The target is a bacterial type II toxin-antitoxin system HicB family antitoxin.

Target sequence: METLLQVDIEELENGEYLVTSHDLADLIAQGRTVAEALEIAADLARKLYESYKDRELPVPPIFTQSKPLKKASIPVNIP

Starting nanobody, numbered sequentially along the chain: EVQLVESGGGLVQAGGSLRLSCVASGIITDDNPMAWYRQPPGNERDWVATIYRDSTKYADSVKGRFTVSRDNAKNTLYLQMNSLEPEDTATYYCWDSNYNIWGQGTLVTVSS

All structures here are computed rather than measured, so every effect on binding is a prediction.

Q: What happens when the nanobody's proline 33, in CDR1, changes to phenylalanine?

A: The variant outperforms the starting design in silico and becomes the current lead. Proline touches only the target's Leu44, while phenylalanine also reaches Leu27 and Leu48, probably because its larger ring covers this hydrophobic patch better.

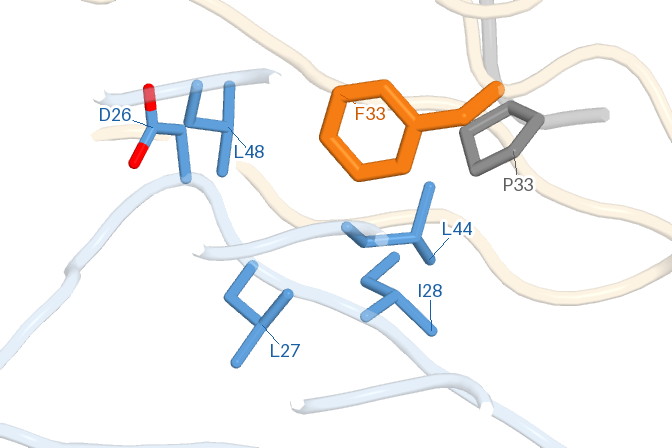
Proline 33 to phenylalanine near the target's Leu27, Leu44 and Leu48, with the old side chain gray, the new one orange and target residues blue. Dashes in these pictures mark polar contacts in a single prediction; some don't hold up in repeat predictions, and the text doesn't count them.

Q: How does serine 97 to leucine, in CDR3, compare?

A: It ties with the current lead in silico and is not kept. Serine grazes the target's Leu44 and Lys47, whereas leucine rests against Lys47 and Leu48. The binder's Trp95 loses its own contact with Lys47, which may offset the gain.

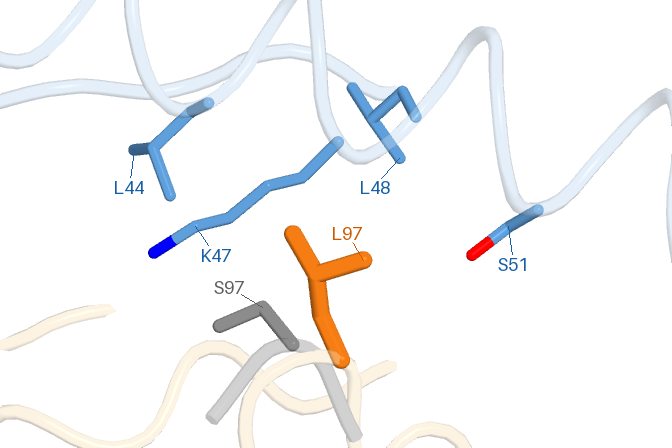
Serine 97 to leucine beside the target's Leu44, Lys47 and Leu48.

Q: What about serine 55 to tyrosine, in CDR2?

A: This substitution underperforms in silico. Tyrosine keeps the hydrogen bond to the target's Gln30 and trades Ile28 for Leu12 and Leu18. The binder's Arg53 loses its bond to the Gln30 backbone, suggesting that the ring disturbs the loop.

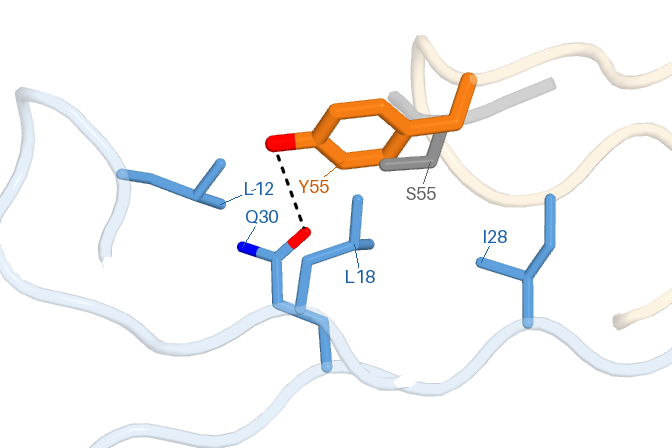
Serine 55 to tyrosine among the target's Leu12, Leu18, Ile28 and Gln30.

Q: What follows from arginine 53 to valine, also in CDR2?

A: The variant underperforms badly in silico, with no reliable placement on the target. Arginine forms a salt bridge with the target's Glu16 and a hydrogen bond to the Gln30 backbone. Valine's short, nonpolar side chain can make neither, a likely cause.

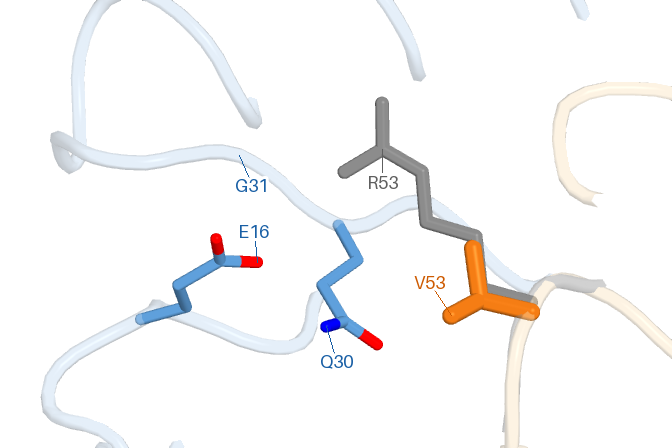
Arginine 53 to valine, overlaid on the earlier pose, near the target's Glu16 and Gln30.

Q: And next door, aspartate 54 to threonine?

A: It outperforms the current lead in silico and replaces it. Aspartate has no lasting contact, while threonine hydrogen-bonds to the target's Gln30. Its small, neutral side chain seems to suit this strand, and the binder's Phe33 now touches the target's Ile28 too.

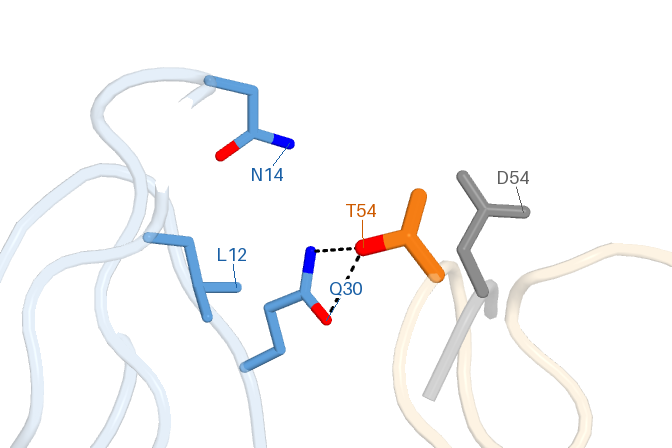
Aspartate 54 to threonine beside the target's Leu12, Asn14 and Gln30.

Q: How does tyrosine 52 to tryptophan, in CDR2, fare?

A: It underperforms by a wide margin in silico. Both rings lie against the target's Ile28, Ala29, Gln30 and Ile40, and tryptophan adds a hydrogen bond to the Gln30 backbone. The contacts do not explain the drop, though bulk may matter.

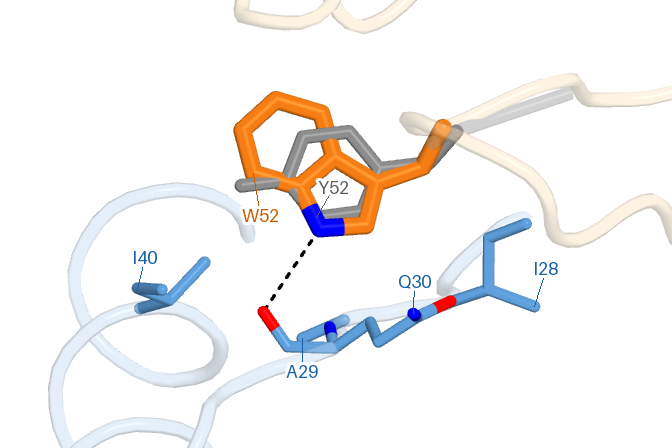
Tyrosine 52 to tryptophan against the target's Ile28, Ala29, Gln30 and Ile40.

Q: What if CDR2 takes threonine 50 to aspartate, isoleucine 51 to leucine and lysine 57 to glutamine together?

A: In silico, the trio severely underperforms and yields no dependable complex. In the current lead, Thr50 and Lys57 hydrogen-bond to the target's backbone at Asp26 and Ala25, respectively, while Ile51 has no regular contact. Aspartate might repel the target's Asp26, but no substitution is isolated.

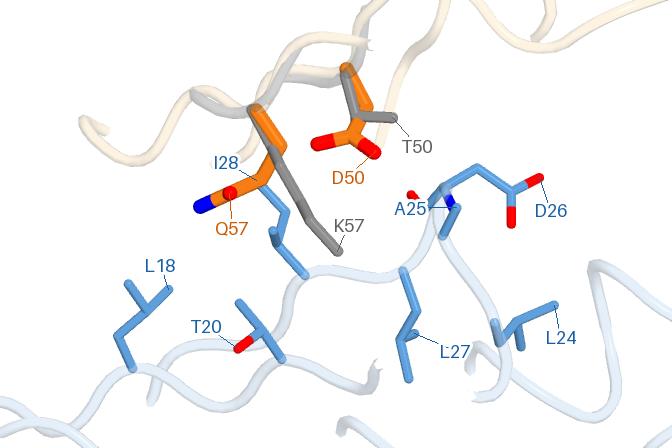
Threonine 50 to aspartate and lysine 57 to glutamine, overlaid on the earlier pose, near the target's Ala25, Asp26 and Ile28.

Q: Where does threonine 54 to leucine leave the design?

A: It underperforms in silico. Leucine has no hydroxyl, so the bond to the target's Gln30 disappears, and no lasting contact replaces it.

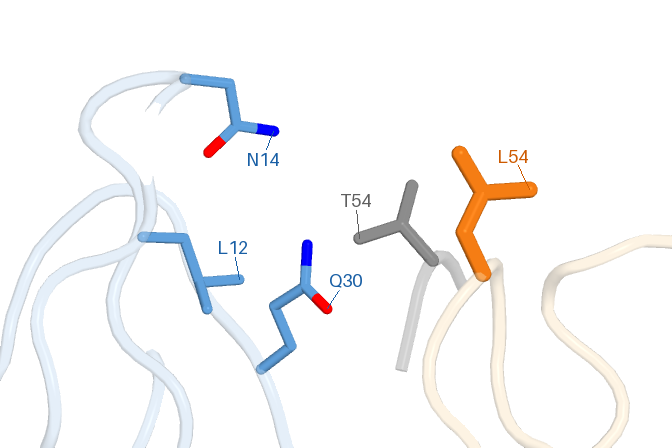
Threonine 54 to leucine near the target's Asn14 and Gln30.

Q: Suppose one step combines threonine 50 to isoleucine, tyrosine 52 to phenylalanine and lysine 57 to threonine?

A: The combination underperforms heavily in silico, and its position on the target is uncertain. It alters both residues that bond to the target's Ala25–Asp26 backbone, plus a ring lying on Ile28. Losing those bonds is a plausible but unproven cause.

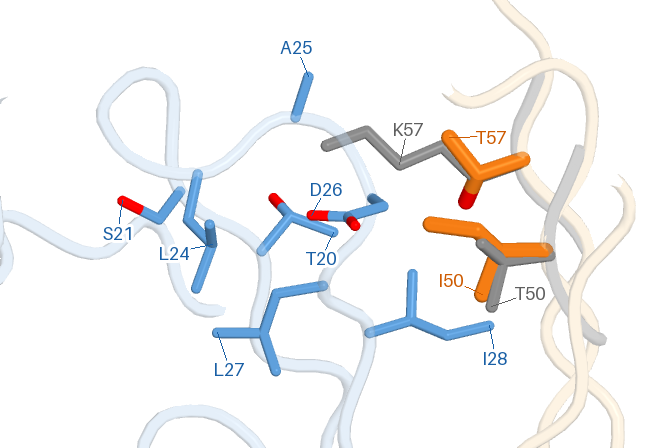
Threonine 50 to isoleucine and lysine 57 to threonine, overlaid on the earlier pose, near the target's Ala25, Asp26 and Ile28.

Q: What comes of phenylalanine 33 to leucine, threonine 54 to serine and lysine 57 to arginine?

A: Together they match the current lead in silico, so it stays. Leucine retains only the target's Leu44, and serine drops the Gln30 bond. Arginine preserves the bond to the target's Ala25 backbone and adds contact with Thr20, so gains and losses may cancel.

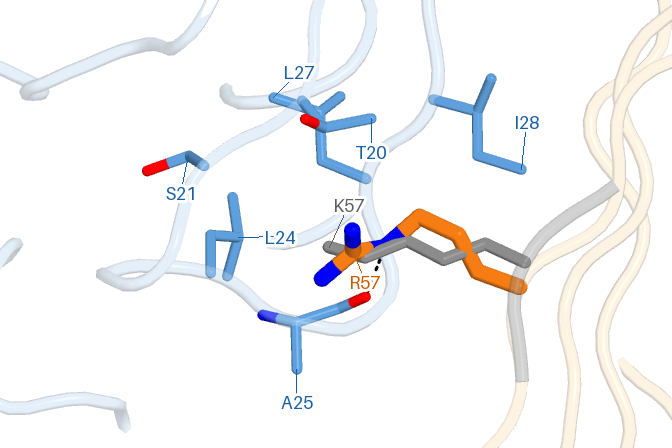
Lysine 57 to arginine beside the target's Thr20, Ala25 and Ile28.

Q: How about phenylalanine 33 to tryptophan, tyrosine 52 to phenylalanine and threonine 54 to aspartate?

A: This set underperforms in silico. Tryptophan exchanges the target's Leu27 for Asp26 and bonds to the Ile28 backbone, while the ring at 52 loses Ile28. Aspartate only brushes the target's Gln30. That reversal of an earlier gain probably contributes.

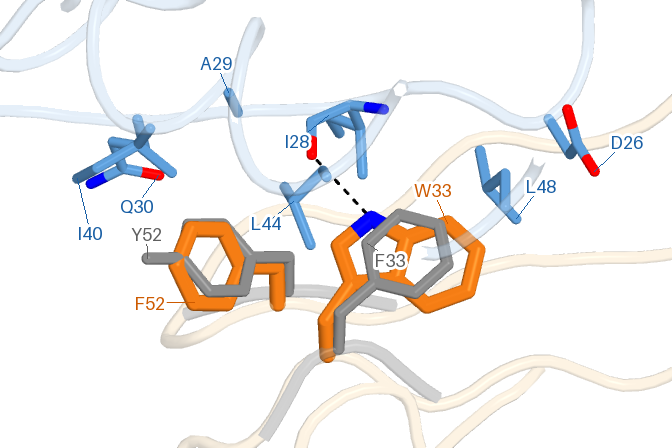
Phenylalanine 33 to tryptophan and tyrosine 52 to phenylalanine near the target's Ile28, Gln30 and Leu44.

Q: What does serine 55 to asparagine do?

A: In silico, it underperforms. Asparagine keeps the bond to the target's Gln30 and adds contact with Leu18, but the binder's Arg53 and Thr54 both lose their bonds to Gln30. As with tyrosine, a larger residue seems to unsettle its neighbors.

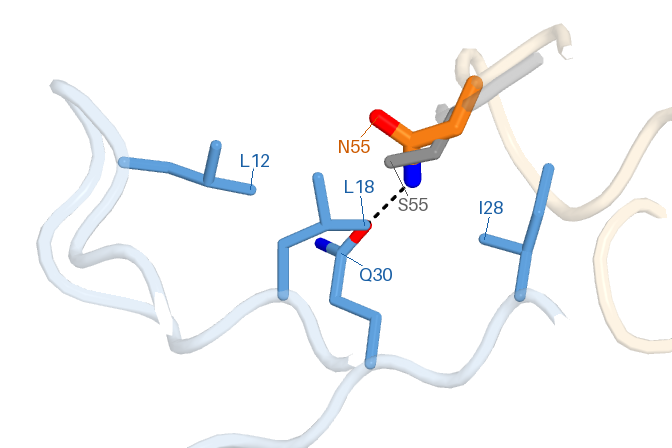
Serine 55 to asparagine beside the target's Leu18, Ile28 and Gln30.

Q: And phenylalanine 33 to histidine?

A: Histidine underperforms phenylalanine in silico. It gains a hydrogen bond to the target's Ile28 backbone but gives up Leu27 and Leu48. A polar ring appears to be a poorer partner for these leucines.

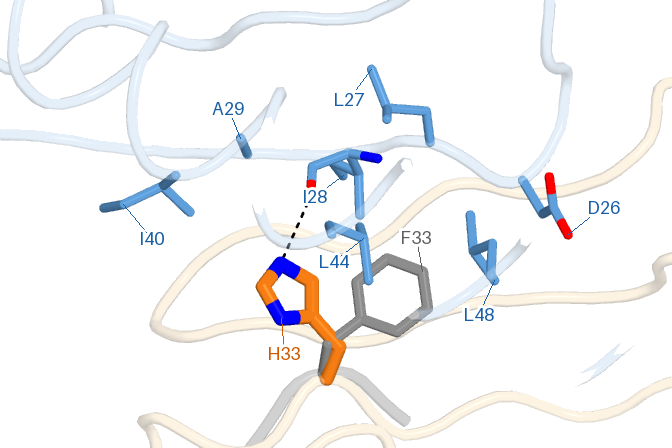
Phenylalanine 33 to histidine among the target's Leu27, Ile28, Leu44 and Leu48.

Q: How does arginine 53 to valine behave now that position 54 is threonine?

A: Again it drastically underperforms in silico, leaving no trustworthy pose. Here arginine lies against the target's Gln30 and bonds to its backbone, and the neighboring threonine apparently cannot cover for its loss.

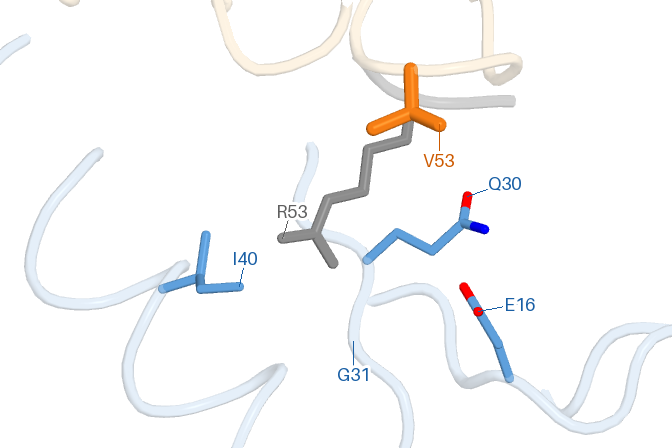
Arginine 53 to valine, overlaid on the earlier pose, beside the target's Glu16, Gln30 and Gly31.

Q: What results from phenylalanine 33 to methionine, tyrosine 52 to phenylalanine and serine 97 to alanine?

A: The variant performs on a par with the current lead in silico and is set aside. Methionine holds the target's Leu44 and Leu48 but loses Leu27 and Ile28. Phenylalanine keeps tyrosine's contacts and adds Leu44, suggesting that the hydroxyl is dispensable here. Alanine, like serine, makes little contact.

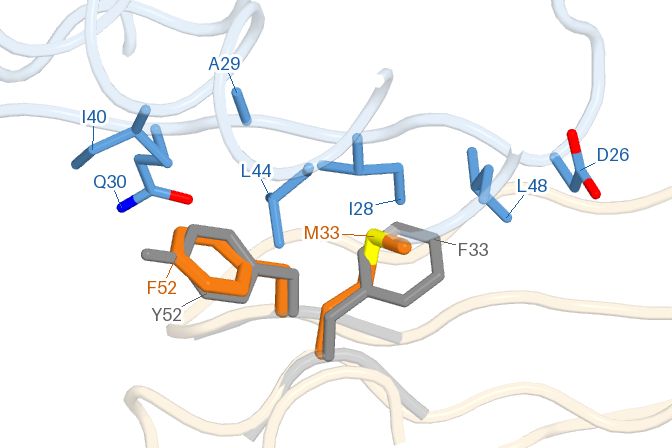
Phenylalanine 33 to methionine and tyrosine 52 to phenylalanine near the target's Ile28, Leu44 and Leu48.

Q: What if isoleucine 51 to leucine and tyrosine 52 to asparagine join asparagine 100 to valine, in CDR3?

A: They underperform sharply in silico, without a credible binding pose. The binder's Ile51 and Asn100 have little contact to lose, whereas Tyr52 spans the target's Ile28 to Gln30 and Ile40. Making it small and polar is a suspect, though not tested alone.

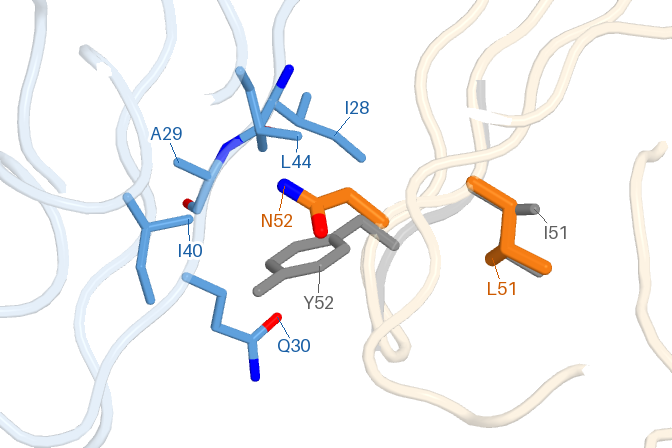
Isoleucine 51 to leucine and tyrosine 52 to asparagine, overlaid on the earlier pose, near the target's Ile28, Ala29 and Ile40.

Q: How do tyrosine 52 to leucine and, in CDR3, tryptophan 95 to leucine and serine 97 to leucine work together?

A: They outperform the current lead in silico, and all are carried forward. Leu52 keeps only the target's Ile28 and Ala29. Leu95 largely withdraws from the target's Lys47, Leu48 and Ser51, while Leu97 settles on Lys47 and Leu48. The binder's Asn100 gains hydrogen bonds to the target's Ser51 and Asp54. CDR3 may now fit the helix better, but Leu97 alone gave no gain earlier, so credit goes to the group.

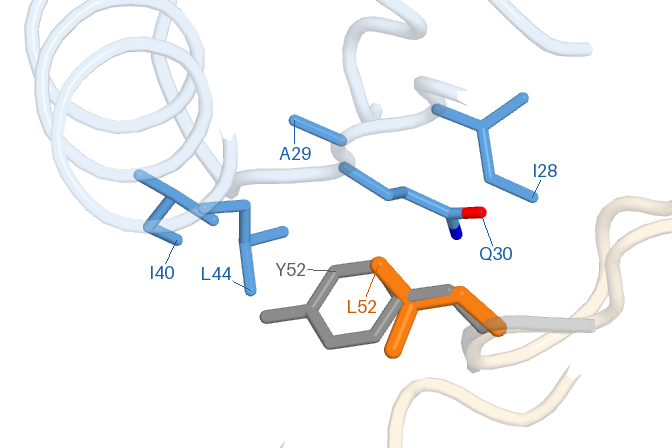
Tyrosine 52 to leucine beside the target's Ile28, Ala29, Gln30 and Ile40.

Q: What about aspartate 31 to serine, in CDR1, with phenylalanine 33 to tyrosine and leucine 97 to serine?

A: This step underperforms greatly in silico. Position 31 has no lasting contact either way. Tyrosine swaps the target's Leu27 for Ile28 and bonds to the Asp26 backbone, which the binder's Thr50 releases. Ser97 gives up leucine's packing on the target's Lys47 and Leu48. Either loss could contribute.

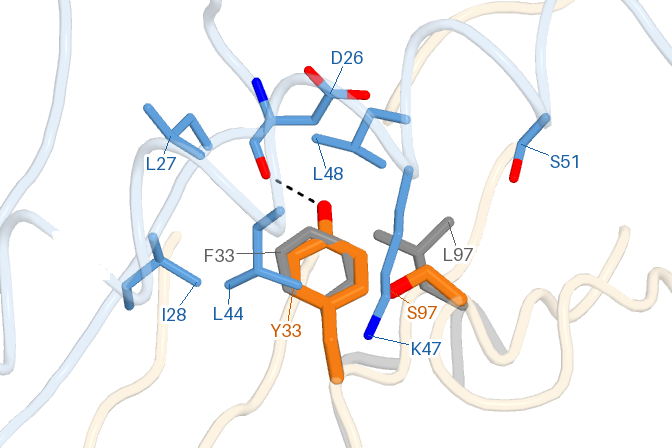
Phenylalanine 33 to tyrosine and leucine 97 to serine near the target's Asp26, Lys47 and Leu48.

Q: What happens with threonine 54 to asparagine?

A: The variant underperforms steeply in silico and cannot be placed with confidence. Threonine bonds to the target's Gln30, and asparagine could in principle do likewise, so the contacts leave a drop this large unexplained.

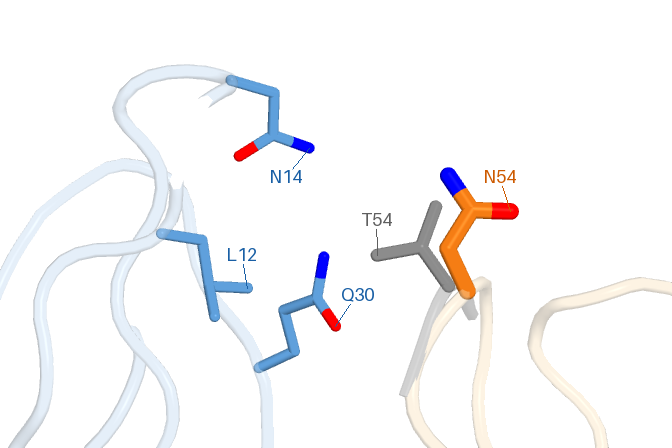
Threonine 54 to asparagine, overlaid on the earlier pose, near the target's Asn14 and Gln30.

The best design overall carries Phe33, Leu52, Thr54, Leu95 and Leu97. It far outperforms the starting nanobody in silico, with a confidently predicted interface.

Final sequence: EVQLVESGGGLVQAGGSLRLSCVASGIITDDNFMAWYRQPPGNERDWVATILRTSTKYADSVKGRFTVSRDNAKNTLYLQMNSLEPEDTATYYCLDLNYNIWGQGTLVTVSS

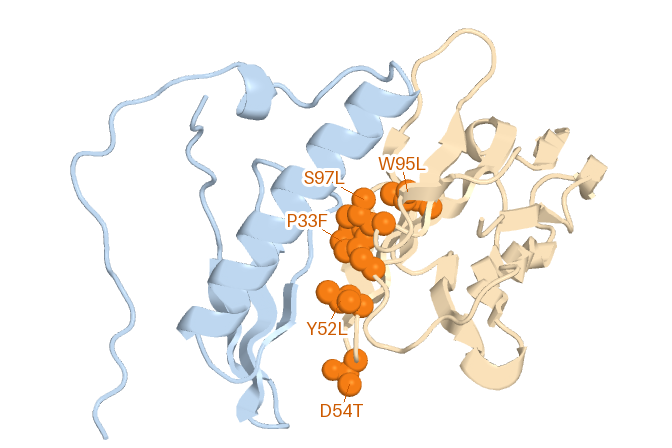
The whole final complex, with the target pale blue, the binder pale orange and side chains that differ from the start as orange spheres.

The predictions favor hydrophobic cover for the target's Leu27, Leu44 and Leu48, with phenylalanine at binder position 33, and leucines at 52, 95 and 97 as a set. Along the target's strands, they favor Arg53 toward Glu16, with small hydroxyl-bearing Thr54 and Ser55 bonding to Gln30. The binder's Thr50 and a long, positive residue at 57 hold the target's Ala25–Asp26 backbone, although neither is tested alone. Around these, the binder's Tyr37 and Trp47 meet the target's Asp26, while its Asn100 and Trp102 bond to the target's Ser51.

The predictions disfavor histidine at binder position 33, tryptophan at 52, valine at 53, aspartate, leucine or asparagine at 54, and larger residues at 55. An added contact is no guarantee of better predicted binding, especially when neighboring residues lose theirs.